# Reading an antibody interface with CyaY, mutation by mutation

The target is the iron-sulfur cluster assembly protein CyaY from Buchnera aphidicola.

Target sequence: MKINQSNFNIIYNKILFNIENYLDNFNSKNDIDYENNYQMMIISFSKTNKIIISKQESLKQIWLATRDNGYHFNYQNSNWICNRSKRNFWSILEESFYLQGKEKVNFKKFLK

Starting antibody Fv, with heavy (HC) and light (LC) chains each numbered sequentially: VH: QVQLVQSGAEVKKPGASVKVSCKASGYTFTLHGIHWVRQAPGQGLEWMGYIEPFDGQTKYNEKFRGKATMTSDTSASTAYMELSSLRSDDTAVYYCARQDGGFLYLAYWGQGTTVTVSS VL: DIVMTQSPSTLSASVGDRVTITCKASQDLIFLLAWYQQKPGKAPKLLISDAVILESGVPSRFSGSGSGTEFTLTISSLQPDDFATYFCQQTVDITLTFGQGTKLEIK

Co-folded model of the target and the binder:
């Protein structure tokens, strides 16, 4: 599927919806809070420990902001691929939960 | 310790161009975006654009499209901003600034470069 | 673009005063807002991130509050070093936008 301006927002909102549903049913070791306003989702592991998922609509990119890195993803063959590492969004998000949140999650079911 | 050191003040005639440098140290240059912010005399802060040093991706404030060109040299850990077709109203202080990890607040600033355009 | 509106533009106050500066955003930021202090001839300095988090080395008389579209910077007891210009900035969208600034002057 080719990505364009009109379907970018639909695909992005589906990603956020899937994350919300996952977190709503996830038995985390520590409290995890999230807030979503359709442009971005903030996932807070504590007051000073967060990750941010955002859309950069003019670039047609999904951004993941972590404490140590900013990741930028382009849509390629039904996947979101990081420009720098060539890793997919879901794998990097899993890693971010592990490294910052000390939580093991499995987002691989959201591929494709 | 993160440092951004900018090139020195420039005095230019209208129609000329100027290239401001921003040398970074104390961190991995390719992991953080570099933003350019201008401040005209007695005015507020105005975002001009950013560059991602890893792949050269840029985003410009529409006001500066065609006026500013942002580049980087990863081997020198240096970002550049070139202003073309200078006019007197381009007289300002130009700052480079680095975001903090993936977050868009500007935690580290260069000292600023004064560009004066006089007829 | 996300429009940031700061008030007041200029504020006159005395040492020891409590002052507040307000910043309004044209859309919901949740809490993704930064405050900067700038002294004449110097680069801006980050004071507060995420609306409320004081950066290292910032005196505790500075505080931030607010969420959504309305945010406040408070200085609880002004010191001579605090006379400067203050800017808010949204940290949501890559097209960064600042408030117009609030110049805090000695009365």
């Amino acid at each position: 599927m080719k990505i364009n301006q009109s379907n970018f927002n639909i695909i992005y909102n589906k990603i956020l919806f899937n994350i919300e549903n996952y977190l709503d049913n996830f038995n985390s070791k520590n409290d995890i809070d999230y807030e979503n306003n359709y442009q971005m989702m903030i996932i807070s592991f504590s007051k000073t420990n967060k990750i941010i998922i955002s859309k950069q609509e003019s670039l047609k990119q999904i951004w993941l902001a972590t404490r140590d890195n900013g990741y930028h993803f382009n849509y390629q063959n039904s996947n979101w691929i990081c420009n720098r590492s060539k890793r997919n969004f879901w794998s990097i998000l899993e890693e971010s939960f592990y490294l910052q949140g000390k939580e093991k999650v499995n987002f691989k079911k959201f591929l494709k | 310790q993160v440092q951004l050191v900018q090139s020195g003040a420039e005095v230019k005639k209208p129609g000329a161009s100027v290239k401001v440098s921003c040398k970074a140290s104390g961190y991995t240059f390719t992991l953080h975006g570099i933003h350019w912010v201008r401040q005209a005399p007695g005015q507020g802060l105005e975002w001009m654009g950013y560059i991602e040093p890893f792949d050269g991706q840029t985003k410009y404030n529409e006001k500066f499209r065609g006026k500013a060109t942002m580049t980087s040299d990863t081997s020198a850990s240096t970002a550049y901003m070139e202003l073309s077709s200078l006019r007197s109203d381009d007289t300002a202080v130009y700052y480079c600034a680095r975001q903090d990890g993936g977050f868009l607040y500007l935690a580290y600033w260069g000292q600023g470069t004064t560009v004066t355009v006089s007829s | 673009d996300i429009v940031m509106t700061q008030s007041p533009s200029t504020l006159s106050a005395s040492v020891g005063d409590r002052v507040t500066i307000t910043c309004k955003a044209s859309q919901d930021l949740i809490f993704l807002l930064a405050w900067y202090q700038q002294k004449p001839g110097k680069a801006p300095k980050l004071l507060i991130s995420d609306a409320v988090i004081l950066e290292s080395g910032v005196p505790s008389r500075f505080s931030g509050s607010g969420s959504g579209t309305e945010f406040t910077l408070t200085i609880s007891s002004l010191q001579p070093d605090d006379f400067a210009t203050y800017f808010c900035q949204q940290t949501v969208d890559i097209t960064l936008t600042f408030g117009q600034g609030t110049k805090l002057e000695i009365k």

All structures and binding outcomes here come from computation, and none has been measured.

## LC CDR1 and the heavy-chain loops

What does LC L29G do to the starting template, where LC Leu29 only grazes CyaY Met40?

Prediction: Computed binding goes down sharply, and the candidate has no reliable docked position. So faint a contact hardly explains the loss. The leucine more likely supports its own loop, which a flexible glycine would loosen.

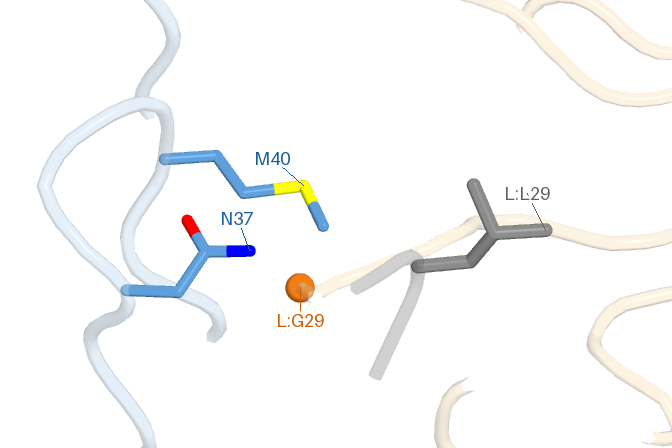
LC L29G overlaid on the template's pose near CyaY Asn37 and Met40, with the old side chain gray, the new residue orange and target residues blue. Only one of the repeated predictions is pictured each time, with dashes for its possible hydrogen bonds; only those that persist from model to model count as bonds in the text.

HC Glu52 rests against CyaY His72. How does HC E52V fare?

Prediction: The mutation is computed to be very unfavorable, leaving the binding geometry uncertain. Valine is shorter and nonpolar, so it may lack both the reach and the polar character that suit the histidine.

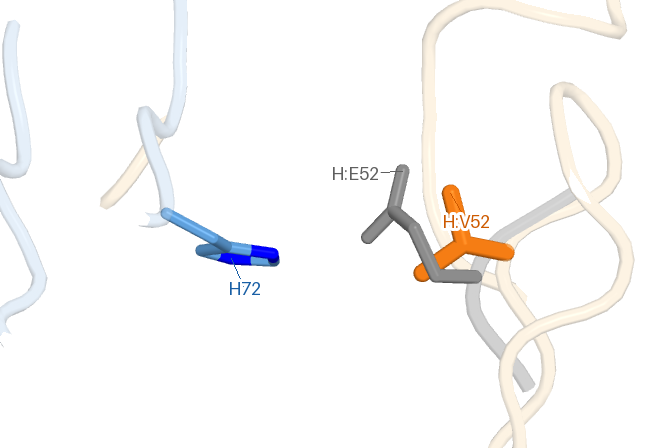
HC E52V overlaid on the template's pose beside CyaY His72.

What about HC H32Y together with HC G102Q? HC His32 brushes CyaY Asp68, while HC Gly102 makes backbone-to-backbone hydrogen bonds with CyaY Thr66 and Asn69.

Prediction: Computed binding goes down steeply, with no convincing complex. A side chain at HC position 102 could disrupt the close approach of the backbones, but this candidate cannot separate the two mutations.

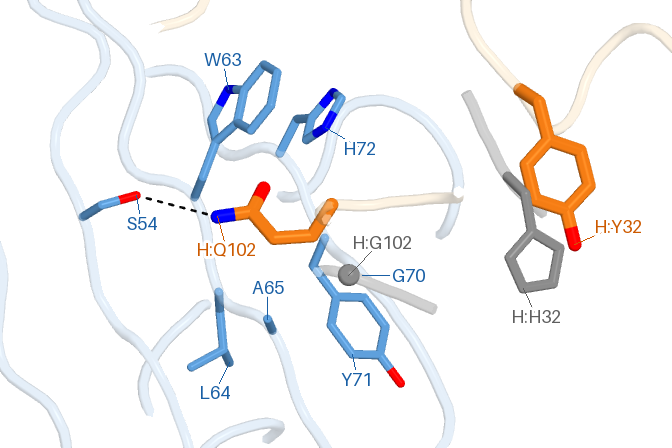
HC G102Q and HC H32Y, with CyaY residues including Trp63, Ala65, Gly70 and His72.

HC Leu31 lies at the fringe of CyaY Asn69, Gly70 and Arg84. What happens with HC L31K?

Prediction: Computed binding goes up, and this candidate becomes the template. The lysine keeps only a glancing contact with CyaY Arg84, so contacts do not explain the gain. A polar residue may simply suit this edge better than leucine.

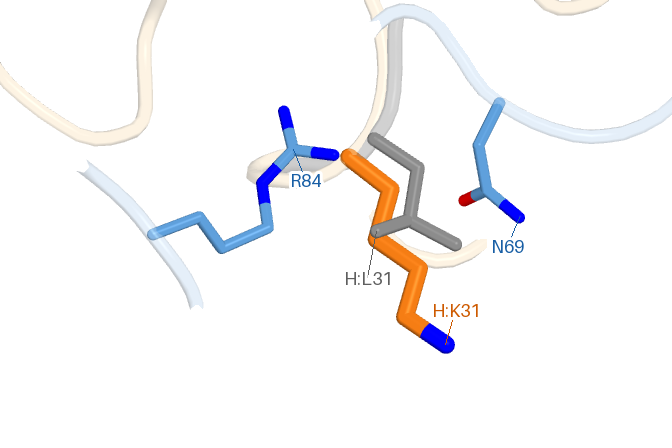
HC L31K with CyaY Asn69 and Arg84.

## LC CDR2 and CDR3

LC Val52 just reaches CyaY Lys47, and LC Val92 sits against CyaY Met40. What follows from combining LC V52D and LC V92Y?

Prediction: The pair is computed to be favorable, and both mutations enter the template. LC Asp52 forms a salt bridge with CyaY Lys47, while LC Tyr92 keeps the methionine contact and hydrogen-bonds to CyaY Asn37. Either could account for the gain. It comes despite losing the hydrogen bond from HC Lys59 to CyaY Ser58, and the packing of LC Ile30 and LC Ile94 against CyaY Met40 and Gln56, respectively.

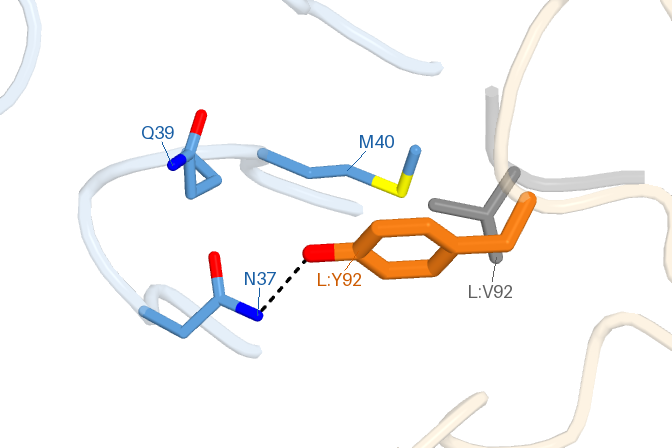
LC V92Y with CyaY Asn37, Gln39 and Met40.

## HC CDR3 and the CyaY loop around Arg67

HC Gly101 skims the CyaY stretch from Thr66 to Gly70. What is the effect of HC G101M?

Prediction: Computed binding goes down heavily, and the antibody cannot be placed with confidence. Light contact need not mean spare room, and methionine may be too large to fit here.

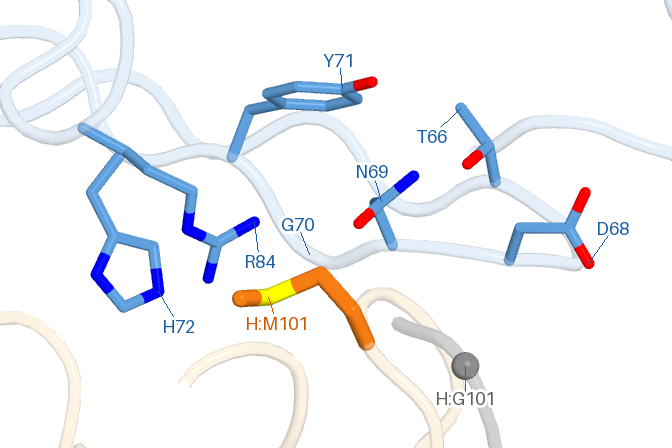
HC G101M overlaid on the template's pose, with CyaY residues including Thr66, Asn69, Gly70 and His72.

How does HC G101P fare at that same glycine, alongside the same CyaY stretch?

Prediction: Proline is also computed to be highly unfavorable, with no dependable pose. It restricts the backbone and removes an amide hydrogen. Both results suggest that this position needs glycine's small size or its freedom to bend.

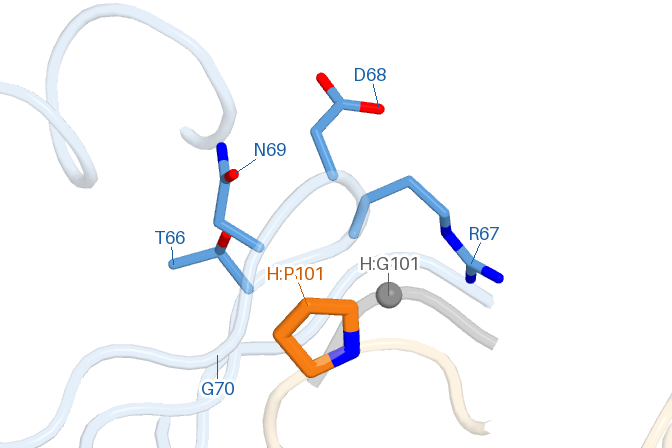
HC G101P overlaid on the template's pose beside CyaY Thr66 through Gly70.

HC Asp100 has no consistent contact with the target. What does reversing its charge with HC D100K do?

Prediction: Computed binding goes up, and the mutation joins the template. HC Lys100 lightly touches CyaY Arg67, and LC Tyr92 gains packing against CyaY Gln39. A lysine near an arginine offers no obvious attraction, so the benefit may be indirect, perhaps a small shift in how the antibody sits.

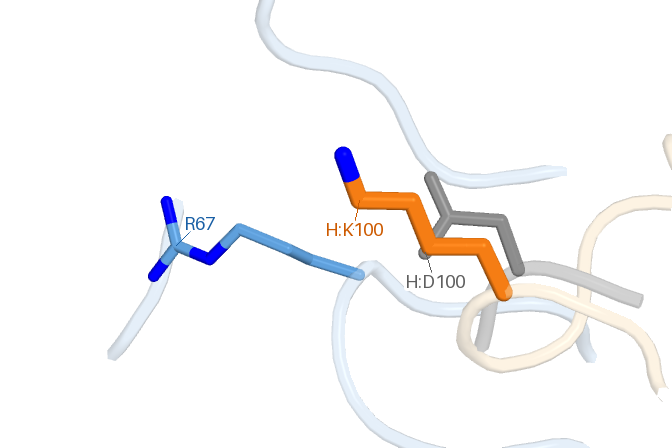
HC D100K with CyaY Arg67.

## The CyaY strands and their flanking loops

LC Tyr92 now hydrogen-bonds to CyaY Asn37 and lies against Gln39 and Met40. What happens with LC Y92S?

Prediction: Serine is computed to be strongly unfavorable. It makes only faint contact with those residues, and the return of LC Ile94 packing against CyaY Gln56 does not compensate. The tyrosine ring probably both supplies packing surface and holds the hydroxyl within reach of its partner.

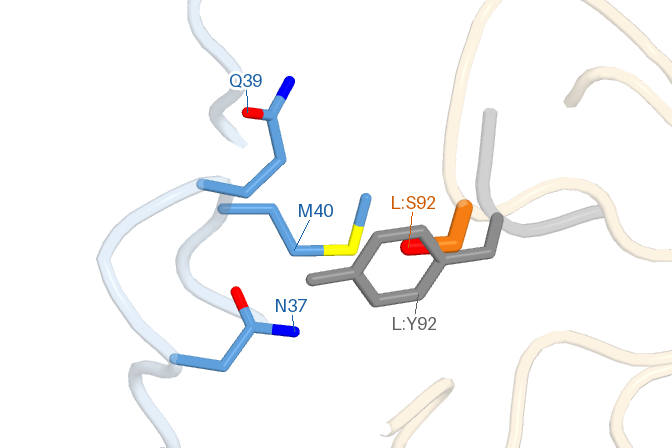
LC Y92S with CyaY Asn37, Gln39 and Met40.

LC Asp50 forms a salt bridge with CyaY Lys50. Where does LC D50S lead?

Prediction: Computed binding goes down a long way, and no trustworthy pose emerges. Serine is polar but neutral, which suggests that the negative charge facing this lysine matters.

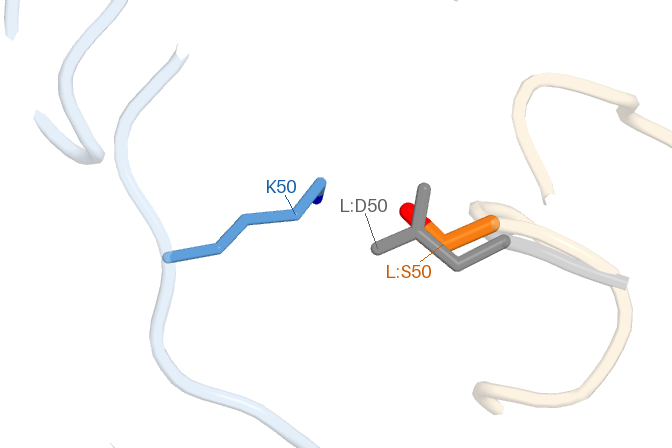
LC D50S overlaid on the template's pose beside CyaY Lys50.

What does HC G102Y do, replacing the glycine whose backbone pairs with CyaY Thr66 and Asn69?

Prediction: It is computed to be very unfavorable, and the complex becomes uncertain. Here the glycine changes alone. As with glutamine earlier, a bulky side chain plausibly keeps the backbones from meeting.

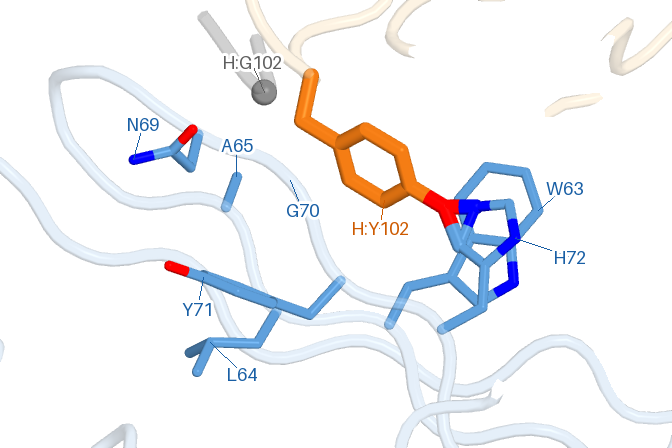
HC G102Y with CyaY residues including Trp63, Ala65, Asn69 and His72.

HC Glu52 meets CyaY His72, and LC Leu32 nestles against CyaY Met40, Ile42 and Ile52. How do HC E52K and LC L32V fare together?

Prediction: Computed binding goes down sharply, with no well-defined docking. Lysine reverses the charge beside the histidine, and valine shortens the reach into a hydrophobic patch. Either or both could be responsible.

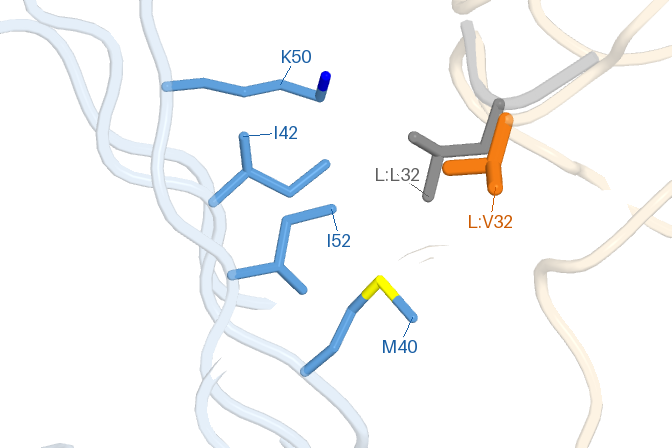
LC L32V overlaid on the template's pose, with CyaY Met40, Ile42, Lys50 and Ile52.

## CyaY Lys47 and the antibody's aromatic residues

LC Asp52 pairs with the charge of CyaY Lys47. What does the longer acid of LC D52E do?

Prediction: Computed binding is essentially unchanged, and the template keeps aspartate. Glutamate retains the salt bridge and adds packing against the lysine, whose flexible side chain may accommodate either length.

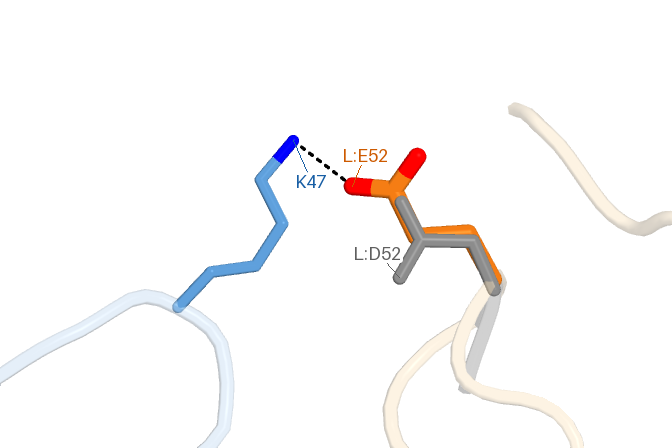
LC D52E with CyaY Lys47.

What about LC F31E with LC Y92W? LC Phe31 lies against CyaY Ile42 and Lys50, while LC Tyr92 engages CyaY Asn37, Gln39 and Met40.

Prediction: The combination is computed to be unfavorable. LC Glu31 gains a salt bridge to CyaY Lys50 but gives up the ring's packing. LC Trp92 covers the same residues as tyrosine without the hydrogen bond. The new charge pair apparently cannot offset these losses, though their separate costs are unknown.

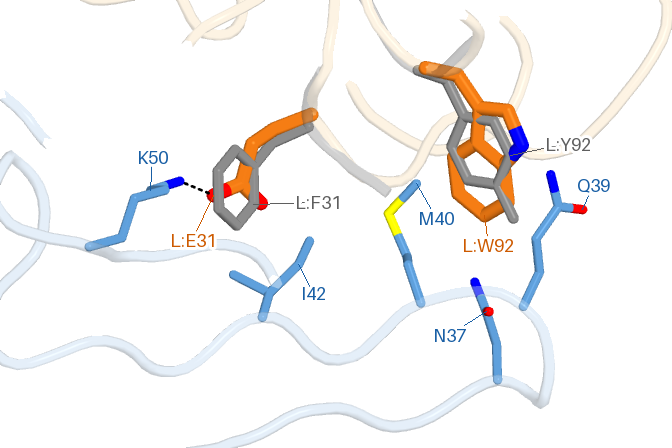
LC Y92W and LC F31E with CyaY Asn37, Gln39, Met40, Ile42 and Lys50.

HC Phe54 leans on CyaY Asn83 and Arg84, and LC Tyr92 contacts CyaY Asn37, Gln39 and Met40. What comes of HC F54W plus LC Y92S?

Prediction: Computed binding goes down greatly. HC Trp54 packs against CyaY His72 and Arg84, while LC Ser92 scarcely reaches its neighbors. HC Gly102 loses its hydrogen bond to CyaY Asn69, although other contacts return, including that of HC Lys59 with CyaY Ser58. The serine alone causes a large drop, so the tryptophan's own effect is unclear.

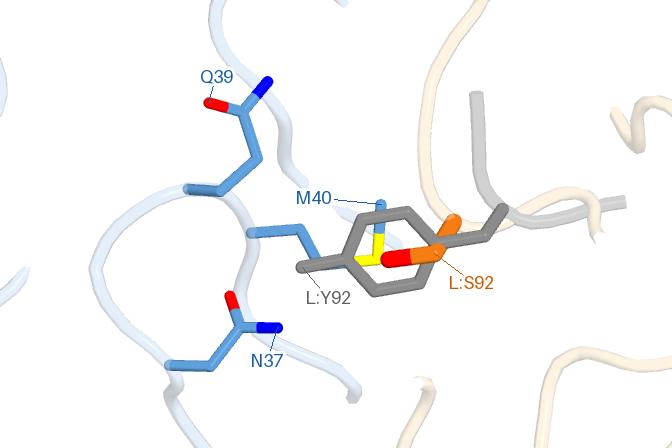
LC Y92S beside CyaY Asn37, Gln39 and Met40.

What if LC D52I puts a hydrophobic side chain in place of the aspartate paired with CyaY Lys47?

Prediction: Computed binding holds about level, and the template stays as it is. Isoleucine packs against the lysine, so the salt bridge appears replaceable. This hints that LC V92Y supplied the earlier joint gain, although that mutation is never made alone.

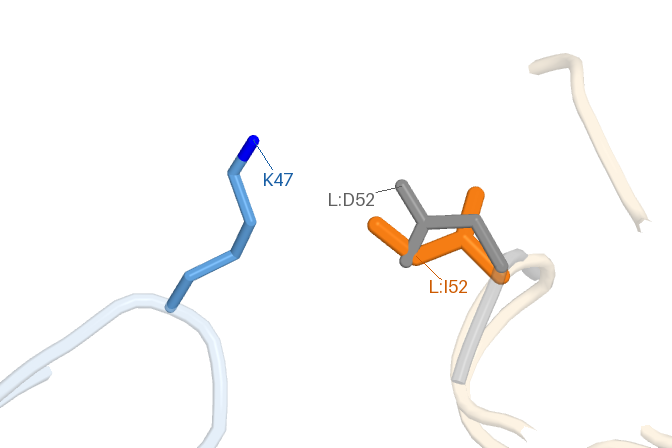
LC D52I with CyaY Lys47.

HC Phe103 sits among CyaY Lys50, Ile52, Ala65, Thr66 and Arg67. How does HC F103V fare?

Prediction: The mutation is computed to be highly unfavorable, and no credible pose remains. Valine is probably too small to span the strand and loop residues that the ring covers.

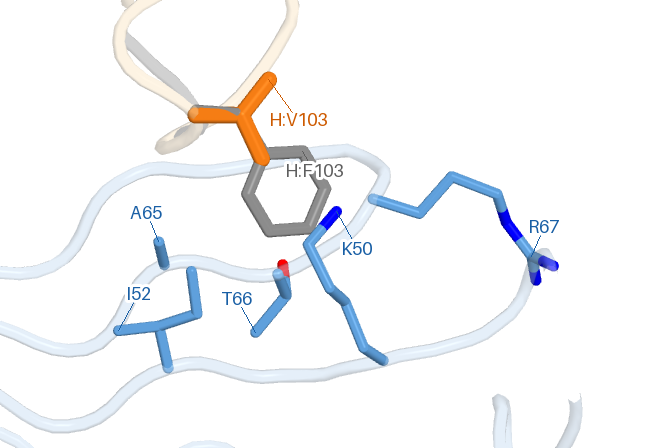
HC F103V overlaid on the template's pose, with CyaY Lys50, Ile52, Ala65, Thr66 and Arg67.

## The whole interface

The best candidate carries HC L31K, HC D100K, LC V52D and LC V92Y. Its computed binding is far above that of the starting antibody, and its interface is predicted with confidence.

Final sequence: VH: QVQLVQSGAEVKKPGASVKVSCKASGYTFTKHGIHWVRQAPGQGLEWMGYIEPFDGQTKYNEKFRGKATMTSDTSASTAYMELSSLRSDDTAVYYCARQKGGFLYLAYWGQGTTVTVSS VL: DIVMTQSPSTLSASVGDRVTITCKASQDLIFLLAWYQQKPGKAPKLLISDADILESGVPSRFSGSGSGTEFTLTISSLQPDDFATYFCQQTYDITLTFGQGTKLEIK

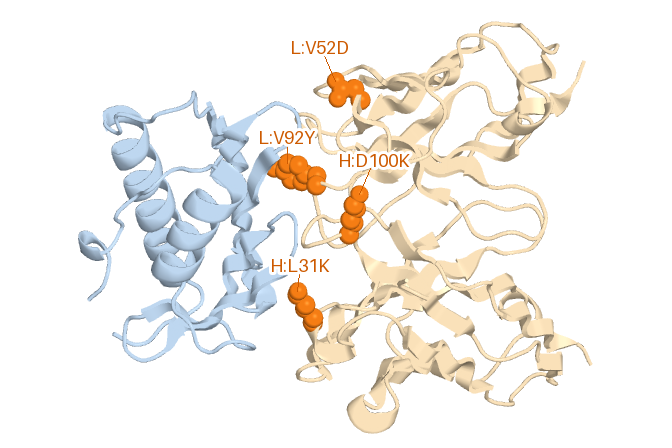
The final complex, with CyaY pale blue, the antibody pale orange and the side chains that differ from the start as orange spheres.

Against the CyaY loop from Thr66 to Asn69, the predictions favor a close backbone approach, with glycines at HC positions 101 and 102 and a large aromatic residue at HC position 103. They also favor an acid at LC position 50 facing CyaY Lys50, glutamate at HC position 52 beside CyaY His72, and tyrosine at LC position 92 for both packing and hydrogen bonding. LC Phe31 and LC Leu32 cover the hydrophobic patch around CyaY Ile42, though their importance is inferred only from paired mutations.

At the edges, lysine is preferred over the starting residues at HC positions 31 and 100, and LC position 52 accepts aspartate, glutamate or isoleucine. The predictions argue against replacing either of those HC CDR3 glycines, shrinking HC Phe103 or LC Tyr92, neutralizing LC Asp50 or HC Glu52, or removing the side chain of LC Leu29, however little of the target it touches.